The starting design is a 118-residue nanobody modelled against the bacterial replication restart DNA helicase PriA, in a sequence that may represent just one domain of the protein.

Target sequence: MATSLHCFNCNKELTFPGNVGRRDECPHCRSDVHVCKNCEHYDVKVYNECRETQADVVREKDRANFCDYFTPRKGANSAEDKKAALRAAAEALFKKK

Starting nanobody: QVQLVETGGGLVQAGGSLRLSCATSGFSIKYNMMGWYRQAPGKERELVASIDEDGDTMYADSVKGRFTISRDNAKNTISLEMNSLKPDDTAVYYCNIIYAYGTEPDNWGQGTQVTVSS

Predicted structure:
């Protein structure tokens, strides 16, 4: 069964023939794919930003991890979170000299 | 892979207008925030205009009111309409994706030269 998800960084749809490998990278932006921000359990409002209470604490939510509970998120990342992060990034770029 | 091809530059007198176009491939602009940058000789590349997925735009103060960024998701292109051009606008213009979380583009097009004479 193929696995599909959207990359948290570039939002392109990714398809893998099997499971997402722990070292897999987005072919478009080269971000790590096996990361909390691409996981179904990711939730910024809860402890460890993860709804899976048995998962170990992961500090870097955008870097490859060894979490046994990684479940690729179905659908795109939250539109509100992405919009806010991109606006902040653009504002920072306009303020550079 | 991400590819960007900028066109529409040229030589124009101060006060003139140009319309730049950016053809993209290897990704869909529909899901991405896009920007136009420029780089003058001896200066760092700077962002001059941005447009997000919803069509909301932002501009550098130096070009506000004179430049208009737009997107055409069906053609996978973005454009920059430049009016009331000044010699200070002389630069190579580039388009690219704007990434969140401190990520920077690592694949750039050749750019398109805009030269504004007095």
């Amino acid at each position: 069964m193929a696995t599909s998800l959207h990359c948290f960084n570039c939002n392109k749809e990714l398809t893998f023939p099997g499971n997402v490998g722990r070292r897999d990278e987005c072919p478009h932006c080269r971000s790590d794919v096996h990361v909390c921000k691409n996981c179904e359990h990711y939730d910024v409002k809860v402890y460890n930003e993860c709804r899976e209470t048995q998962a170990d604490v992961v500090r870097e939510k955008d870097r490859a991890n060894f979490c046994d509970y990684f479940t690729p998120r179905k659908g795109a990342n939250s539109a509100e979170d992405k919009k806010a992060a991109l606006r902040a990034a653009a504002e920072a770029l306009f303020k550079k000299k | 892979q991400v590819q960007l091809v900028e066109t529409g530059g040229g030589l124009v007198q101060a006060g003139g207008s140009l319309r730049l176009s950016c053809a993209t491939s290897g990704f869909s602009i529909k899901y991405n925030m896009m920007g136009w940058y420029r780089q003058a000789p001896g200066k760092e590349r700077e962002l001059v205009a941005s447009i997000d997925e919803d069509g909301d735009t932002m501009y550098a103060d130096s070009v506000k009111g004179r430049f208009t960024i737009s997107r055409d998701n069906a053609k996978n292109t973005i454009s920059l309409e430049m009016n009331s051009l000044k010699p200070d606008d002389t630069a190579v213009y580039y388009c690219n994706i704007i990434y969140a979380y401190g990520t920077e583009p690592d694949n750039w097009g050749q750019g398109t030269q805009v030269t504004v004479s007095s």

Residues are numbered sequentially along each chain, without an antibody numbering scheme. Every structure and every verdict on binding here comes from computation, not measurement.

The nanobody sits mainly against a helical stretch of PriA. Its Met33, Leu47, Ser50, Met58, Ala60, Ala100 and Tyr101 cover a largely nonpolar surface running from the target's Ala85 to Phe94. In CDR2, Asp52, Asp54 and Asp56 form salt bridges with PriA's Lys83, and Glu53 forms one with Lys82. In CDR1, Tyr31 rests on the target's Asn11 and makes a backbone hydrogen bond to Lys82.

## Step 1: Position 28

What does Ser28Thr do to the starting design? It is predicted to be harmless, with no real gain either. This CDR1 serine has no consistent partner, and threonine, one methyl group larger, only grazes PriA's Lys12. So light a touch probably counts for little, and the starting design stays.

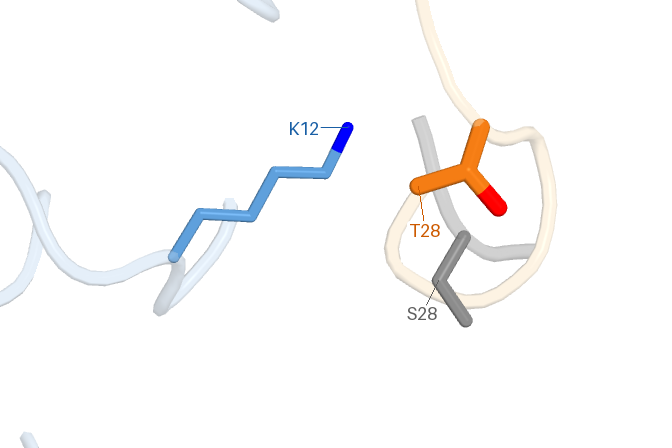
Ser28Thr near PriA's Lys12, with the old side chain in gray, the new one in orange and target residues in blue. Only one of the repeated predictions is pictured each time, with dashes for its possible hydrogen bonds; some don't hold up in repeat predictions, and the text doesn't count them.

## Step 2: Positions 101 and 103

How about Tyr101Asp + Thr103Asp, in CDR3? The pair is predicted to be helpful, and this becomes the best design so far. Tyr101 rested on the target's Ala85, while Thr103 had no lasting contact. Both aspartates now form salt bridges with PriA's Lys45, whose positive charge suits them.

The pose also shifts. The binder's Met33 leaves Ala90, but CDR1 finds new partners on the target: Gly26 makes a backbone-to-backbone hydrogen bond with Asn48, Ser28 makes a backbone hydrogen bond to Glu49, and Tyr31 lies against Lys37. The benefit may come from the charges, the new pose or both, and neither aspartate can be credited alone.

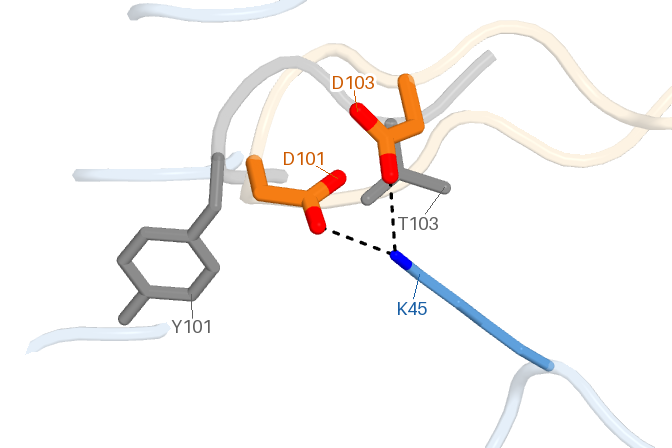
Tyr101Asp + Thr103Asp beside PriA's Lys45, with the old binder laid onto the new pose.

## Step 3: Positions 26, 31 and 100

What follows from Gly26His + Tyr31Lys + Ala100Ile? The combination is predicted to be harmful and is dropped. In the best design so far, Gly26 bonds to PriA's Asn48 and Ala100 fits against its Ala85 and Leu86. Tyr31 nestles among the target's Lys37, Glu60, Lys61 and Asp62, hydrogen bonding to the last two. The variant has no reliable pose. Losing the ring or crowding either small position could be responsible.

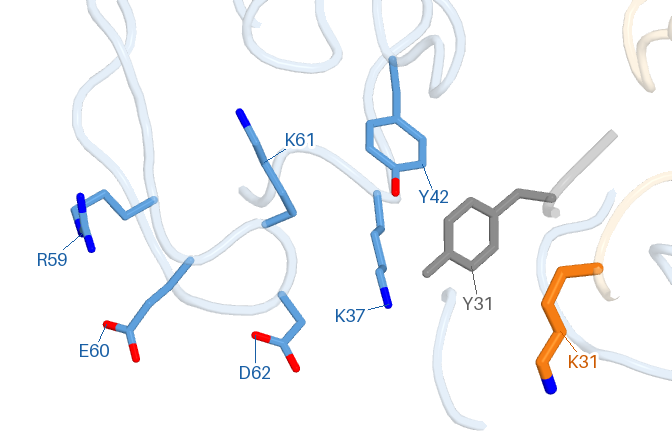
Tyr31Lys with PriA's Lys37, Tyr42 and Arg59 through Asp62.

## Step 4: Positions 27 and 58

Does Phe27Tyr + Met58His make a difference? Hardly: the pair is predicted to be harmless, and the best design so far is unchanged. In CDR1, either ring at 27 lies against PriA's Glu49. In CDR2, histidine keeps methionine's contacts with the target's Arg87 and Phe94 and adds a hydrogen bond to Arg87. An extra bond need not bring a gain, perhaps because water can satisfy the same groups.

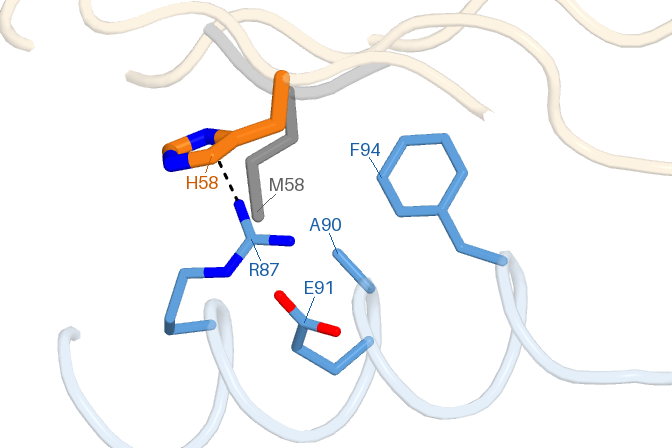
Met58His with PriA's Arg87, Ala90, Glu91 and Phe94.

## Step 5: Positions 27, 32 and 58

And Phe27Tyr + Asn32Lys + Met58His? This set is predicted to be helpful, and all three substitutions are carried forward. In CDR1, Asn32 only brushed PriA's Val44 and Glu49. The longer lysine lies against both and forms a salt bridge with Glu49. Tyr27 now just skims Glu49, and His58 rests on Arg87 and Phe94 without the hydrogen bond. Elsewhere, the binder's Ile98 gains contact with Ala90, while its Asp52 loses the bridge to Lys83.

Since this variant differs from step 4 only at 32, the comparison points to the lysine, whose reach and charge seem to suit this site.

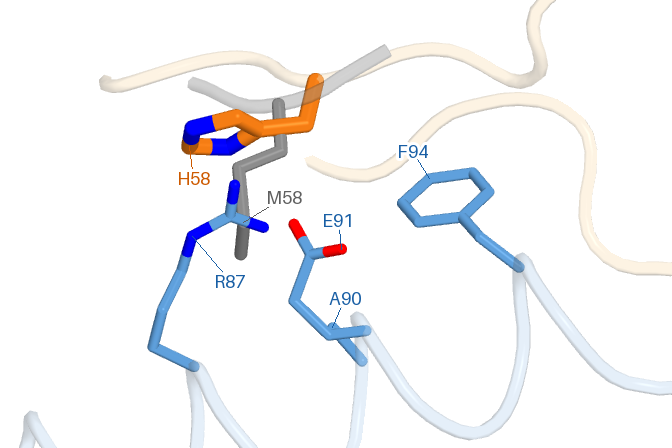
Met58His beside PriA's Arg87, Ala90, Glu91 and Phe94.

## Step 6: Positions 26, 50 and 98

How does Gly26Met + Ser50Ala + Ile98Ser fare? It is predicted to be very harmful and is set aside. Gly26 held the backbone bond to PriA's Asn48, Ser50 in CDR2 touched Phe94, and Ile98 in CDR3 covered Ala90 and Leu93. No dependable pose remains to inspect. A small polar serine would cover that nonpolar helix poorly, but the other two substitutions may also contribute.

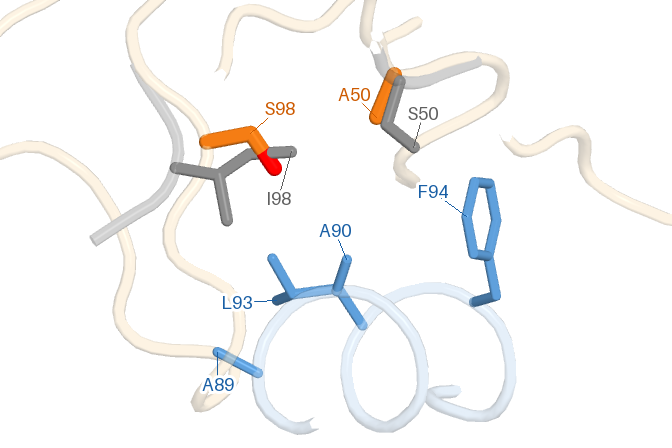
Ile98Ser and Ser50Ala with PriA's Ala89, Ala90, Leu93 and Phe94, the variant laid onto the earlier pose.

## Step 7: Positions 28, 31 and 102

What happens with Ser28Ala + Tyr31Phe + Gly102Arg? These are predicted to be very harmful together, and none is kept. Ser28 made a backbone bond to PriA's Glu49, Tyr31 bonded to Lys61 and Asp62, and Gly102 in CDR3 lay just within reach of Ala89. The variant cannot be placed with confidence. Phenylalanine lacks tyrosine's hydrogen-bonding hydroxyl, and arginine puts bulk and positive charge between the binder's two aspartates, so there is more than one plausible cause.

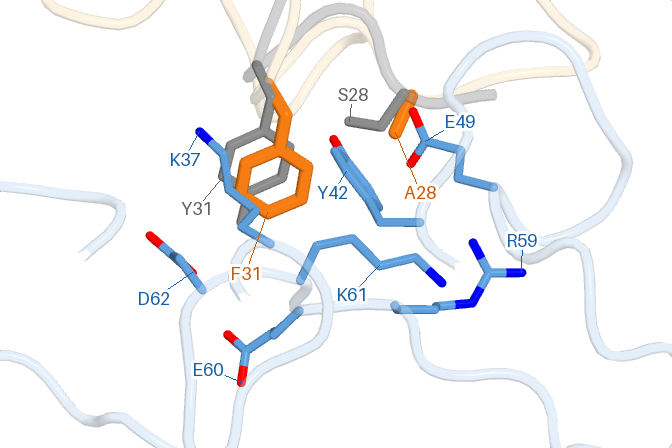
Tyr31Phe and Ser28Ala with PriA's Lys37, Glu49, Lys61 and Asp62.

## Step 8: Positions 26 and 99

Where does Gly26Leu + Tyr99Gly lead? The pair is predicted to be strongly harmful and is discarded. Tyr99, in CDR3, lay against PriA's Val44 and Lys45, and glycine offers no side chain in its place. Gly26 may allow a backbone shape that favors the bond to the target's Asn48. With the pose now uncertain, both remain inferences: all three replacements of Gly26 fare poorly, but each comes with other substitutions.

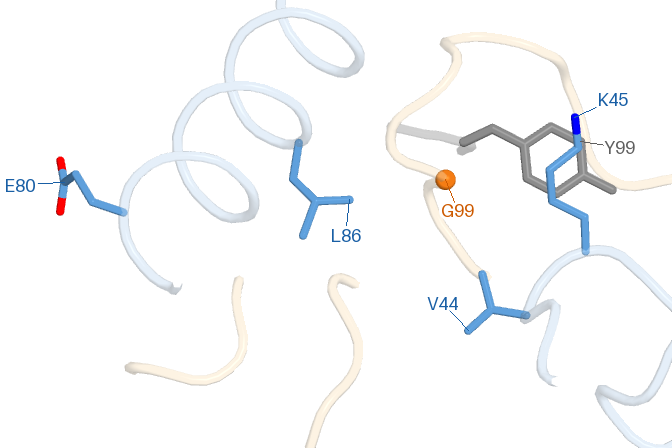
Tyr99Gly with PriA's Val44, Lys45, Glu80 and Leu86.

## Step 9: Position 59

What about Tyr59Asn, in CDR2? It is predicted to be harmless, though it offers no advantage and is not adopted. Tyrosine and asparagine alike make only glancing contact with PriA's Phe94. A ring at the edge of the interface appears to be dispensable here.

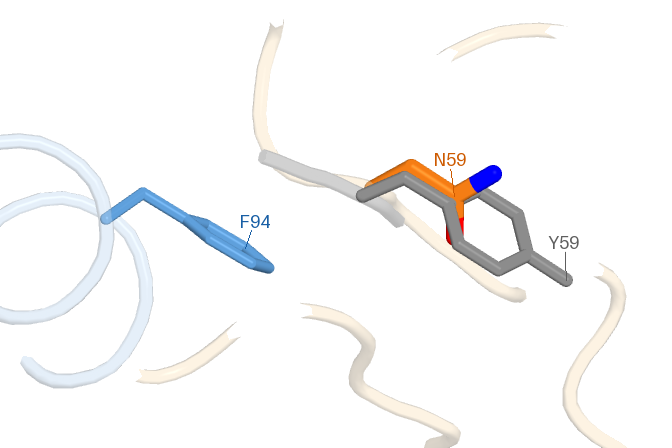
Tyr59Asn near PriA's Phe94.

## Step 10: Positions 32 and 100

What is the effect of Lys32Asn + Ala100Ser? The pair is predicted to be harmful, so the best design so far stands. Asparagine gives up the salt bridge to PriA's Glu49 and only brushes that residue and Val44. Serine keeps alanine's contacts with the target's Ala85 and Leu86, while the binder's Ile98 loses Ala90. Together with step 5, this suggests that the lysine matters, although a hydroxyl on a nonpolar surface could add to the cost.

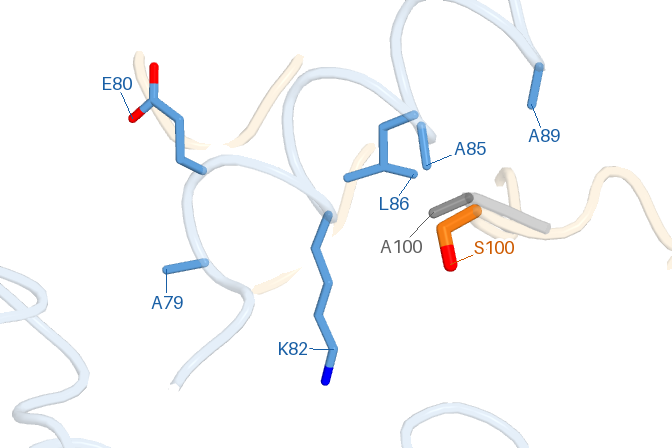
Ala100Ser with PriA's Lys82, Ala85, Leu86 and Ala89.

## Step 11: Positions 31 and 32

How does CDR1 respond to Tyr31Pro + Lys32Thr? The result is predicted to be severely harmful and goes no further. Tyr31 engaged PriA's Lys37 and the loop from Glu60 to Asp62, while Lys32 engaged Val44 and Glu49. No credible pose emerges. Both replacements are short and threonine is uncharged, so two neighboring anchors are probably lost at once.

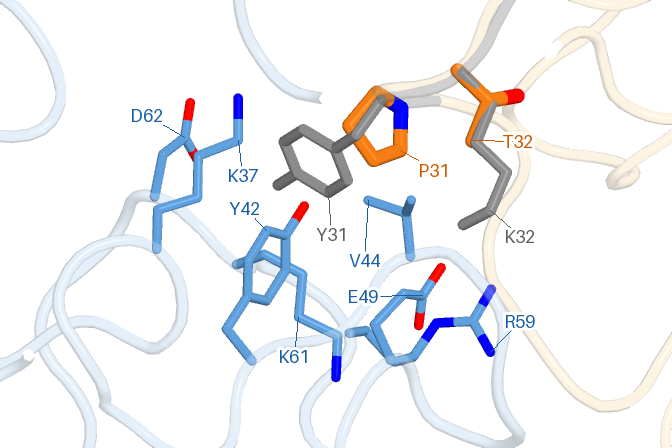
Tyr31Pro + Lys32Thr with PriA's Lys37, Val44, Glu49, Lys61 and Asp62, the variant laid onto the earlier pose.

## Step 12: Positions 31 and 33

What comes of Tyr31His + Met33Trp? This pair is predicted to be very harmful and is left behind, with no trustworthy pose. Histidine is aromatic and polar, but may be too short to reproduce tyrosine's bonds to PriA's Lys61 and Asp62. Flexible Met33 rested on the target's Leu86, where a large, rigid tryptophan might not fit. The two effects cannot be separated.

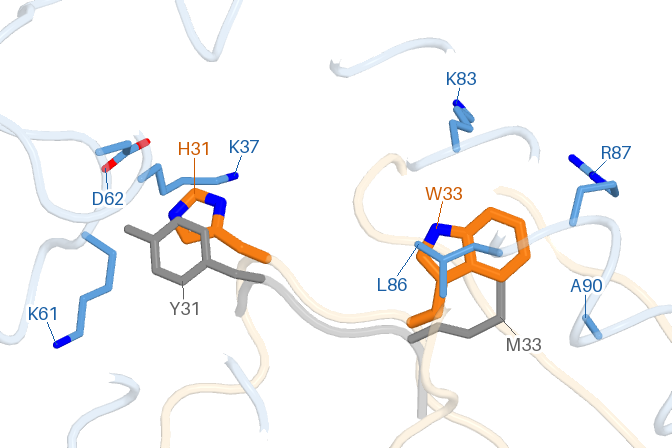
Tyr31His + Met33Trp with PriA's Lys37, Lys61, Asp62, Leu86 and Ala90.

## Step 13: Position 31

What does Tyr31Ser do by itself? It is predicted to be harmful and is not retained. Serine only grazes PriA's Lys37, and the contacts with Glu60, Lys61 and Asp62 disappear. The losses spread: the binder's Ser28 gives up its bond to Glu49, Lys32 its contact with Val44, and Ile98 its contact with Leu93.

This single substitution shows that Tyr31 matters in the model. A hydroxyl alone is not enough, presumably because the ring supplies both surface and reach, and so steadies the wider interface.

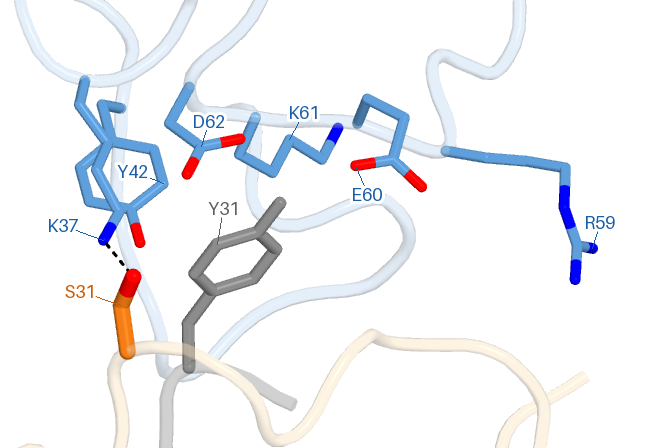
Tyr31Ser with PriA's Lys37, Tyr42 and Arg59 through Asp62.

## Step 14: Positions 27, 31 and 99

What of Tyr27Lys + Tyr31Ala + Tyr99Val? The trio is predicted to be strongly harmful and is not taken forward. Tyr27 only skimmed PriA's Glu49, but Tyr31 held the site around Lys61, and Tyr99 covered Val44 and Lys45. The variant has no well-defined pose. Shrinking Tyr31 probably contributes, given step 13, while the shares of the other two are unknown.

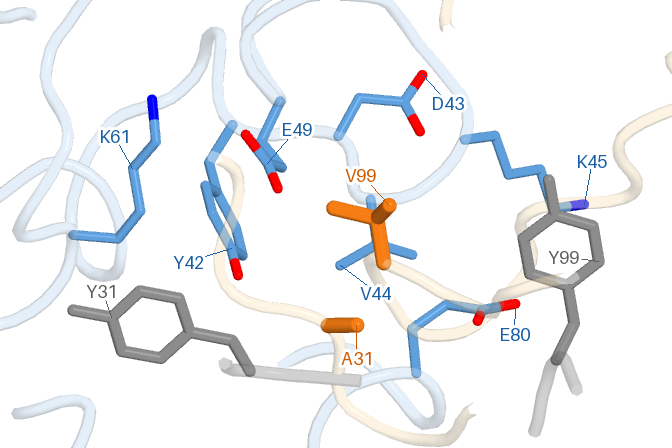
Tyr31Ala and Tyr99Val with PriA's Tyr42, Val44, Lys45 and Lys61, the variant laid onto the earlier pose.

## Step 15: Positions 30, 32 and 101

How does Lys30Ser + Lys32Asn + Asp101Tyr turn out? It is predicted to be very harmful, and the best design so far remains. Each original residue formed a salt bridge with PriA: Lys30 with Glu60, Lys32 with Glu49, and Asp101 with Lys45. All three replacements are neutral, and no convincing pose is found. This fits an interface that relies on matched charges, without telling us which pair counts most.

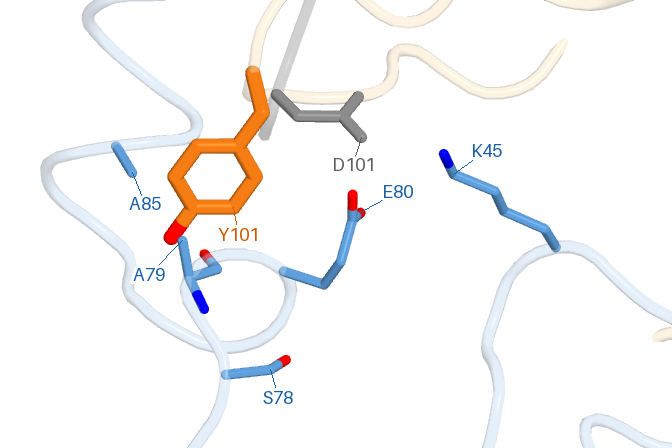
Asp101Tyr with PriA's Lys45, Glu80 and Ala85, the variant laid onto the earlier pose.

## Step 16: Position 97

What does Ile97Pro do at the base of CDR3? It is predicted to be helpful and is kept. Isoleucine only brushed PriA's Val44, and proline has no persistent target contact, so direct contacts do not explain the gain. Nearby, the binder's Lys32 adds a hydrogen bond to the Val44 backbone and keeps its salt bridge to Glu49, though it no longer lies against that residue. Ile98 extends its contact to the target's Ala89. Proline restricts the backbone, and may thereby position these neighbors more favorably.

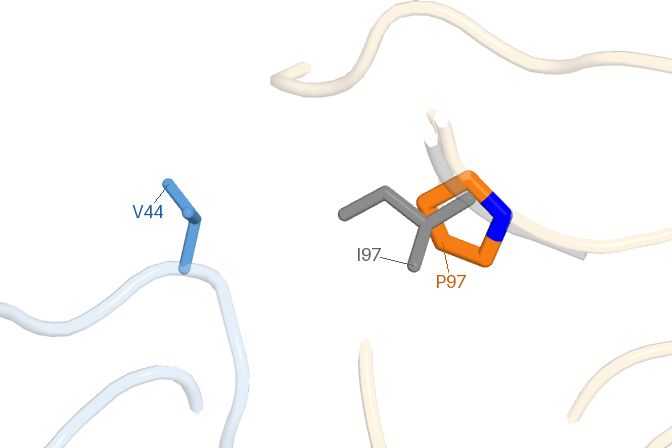
Ile97Pro near PriA's Val44.

## What PriA asks of a binder

The best design overall comes from step 16 and carries Phe27Tyr + Asn32Lys + Met58His + Ile97Pro + Tyr101Asp + Thr103Asp. It is predicted to bind far better than the start, although its modelled interface is only moderately certain.

Final nanobody: QVQLVETGGGLVQAGGSLRLSCATSGYSIKYKMMGWYRQAPGKERELVASIDEDGDTHYADSVKGRFTISRDNAKNTISLEMNSLKPDDTAVYYCNPIYADGDEPDNWGQGTQVTVSS

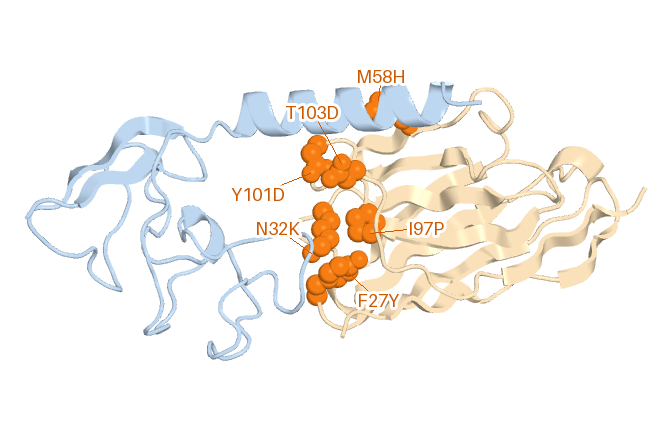
The whole final complex, with PriA in pale blue, the nanobody in pale orange and side chains that differ from the start as orange spheres.

So what do the predictions favor? In CDR1, they favor tyrosine at 31, with a ring to lie against PriA's Lys37 and Lys61 and the reach to hydrogen bond with Lys61 and Asp62. At 32 they favor lysine, which meets the target's Val44 and Glu49. In CDR3, they favor aspartates at 101 and 103, supported as a pair and facing PriA's Lys45, along with proline at 97, probably for loop shape.

Other contacts are present in the final model but untested singly. The binder's Lys30, Glu53 and Asp54 pair with the target's Glu60, Lys37 and Lys83, respectively. Its Met33, Leu47, Ser50, His58, Ala60, Ile98 and Ala100 cover the helix from Ala85 to Phe94 with mostly nonpolar or small side chains, and its Tyr99 covers Val44 and Lys45. Binder position 59 looks tolerant, as do 27 and 58 for the substitutions tried in step 4.

The predictions argue most directly against shrinking the binder's Tyr31. On the weaker evidence of combined substitutions, they also discourage neutralizing its salt bridges, putting a large residue in place of Gly26, and trimming Ile98 or Tyr99.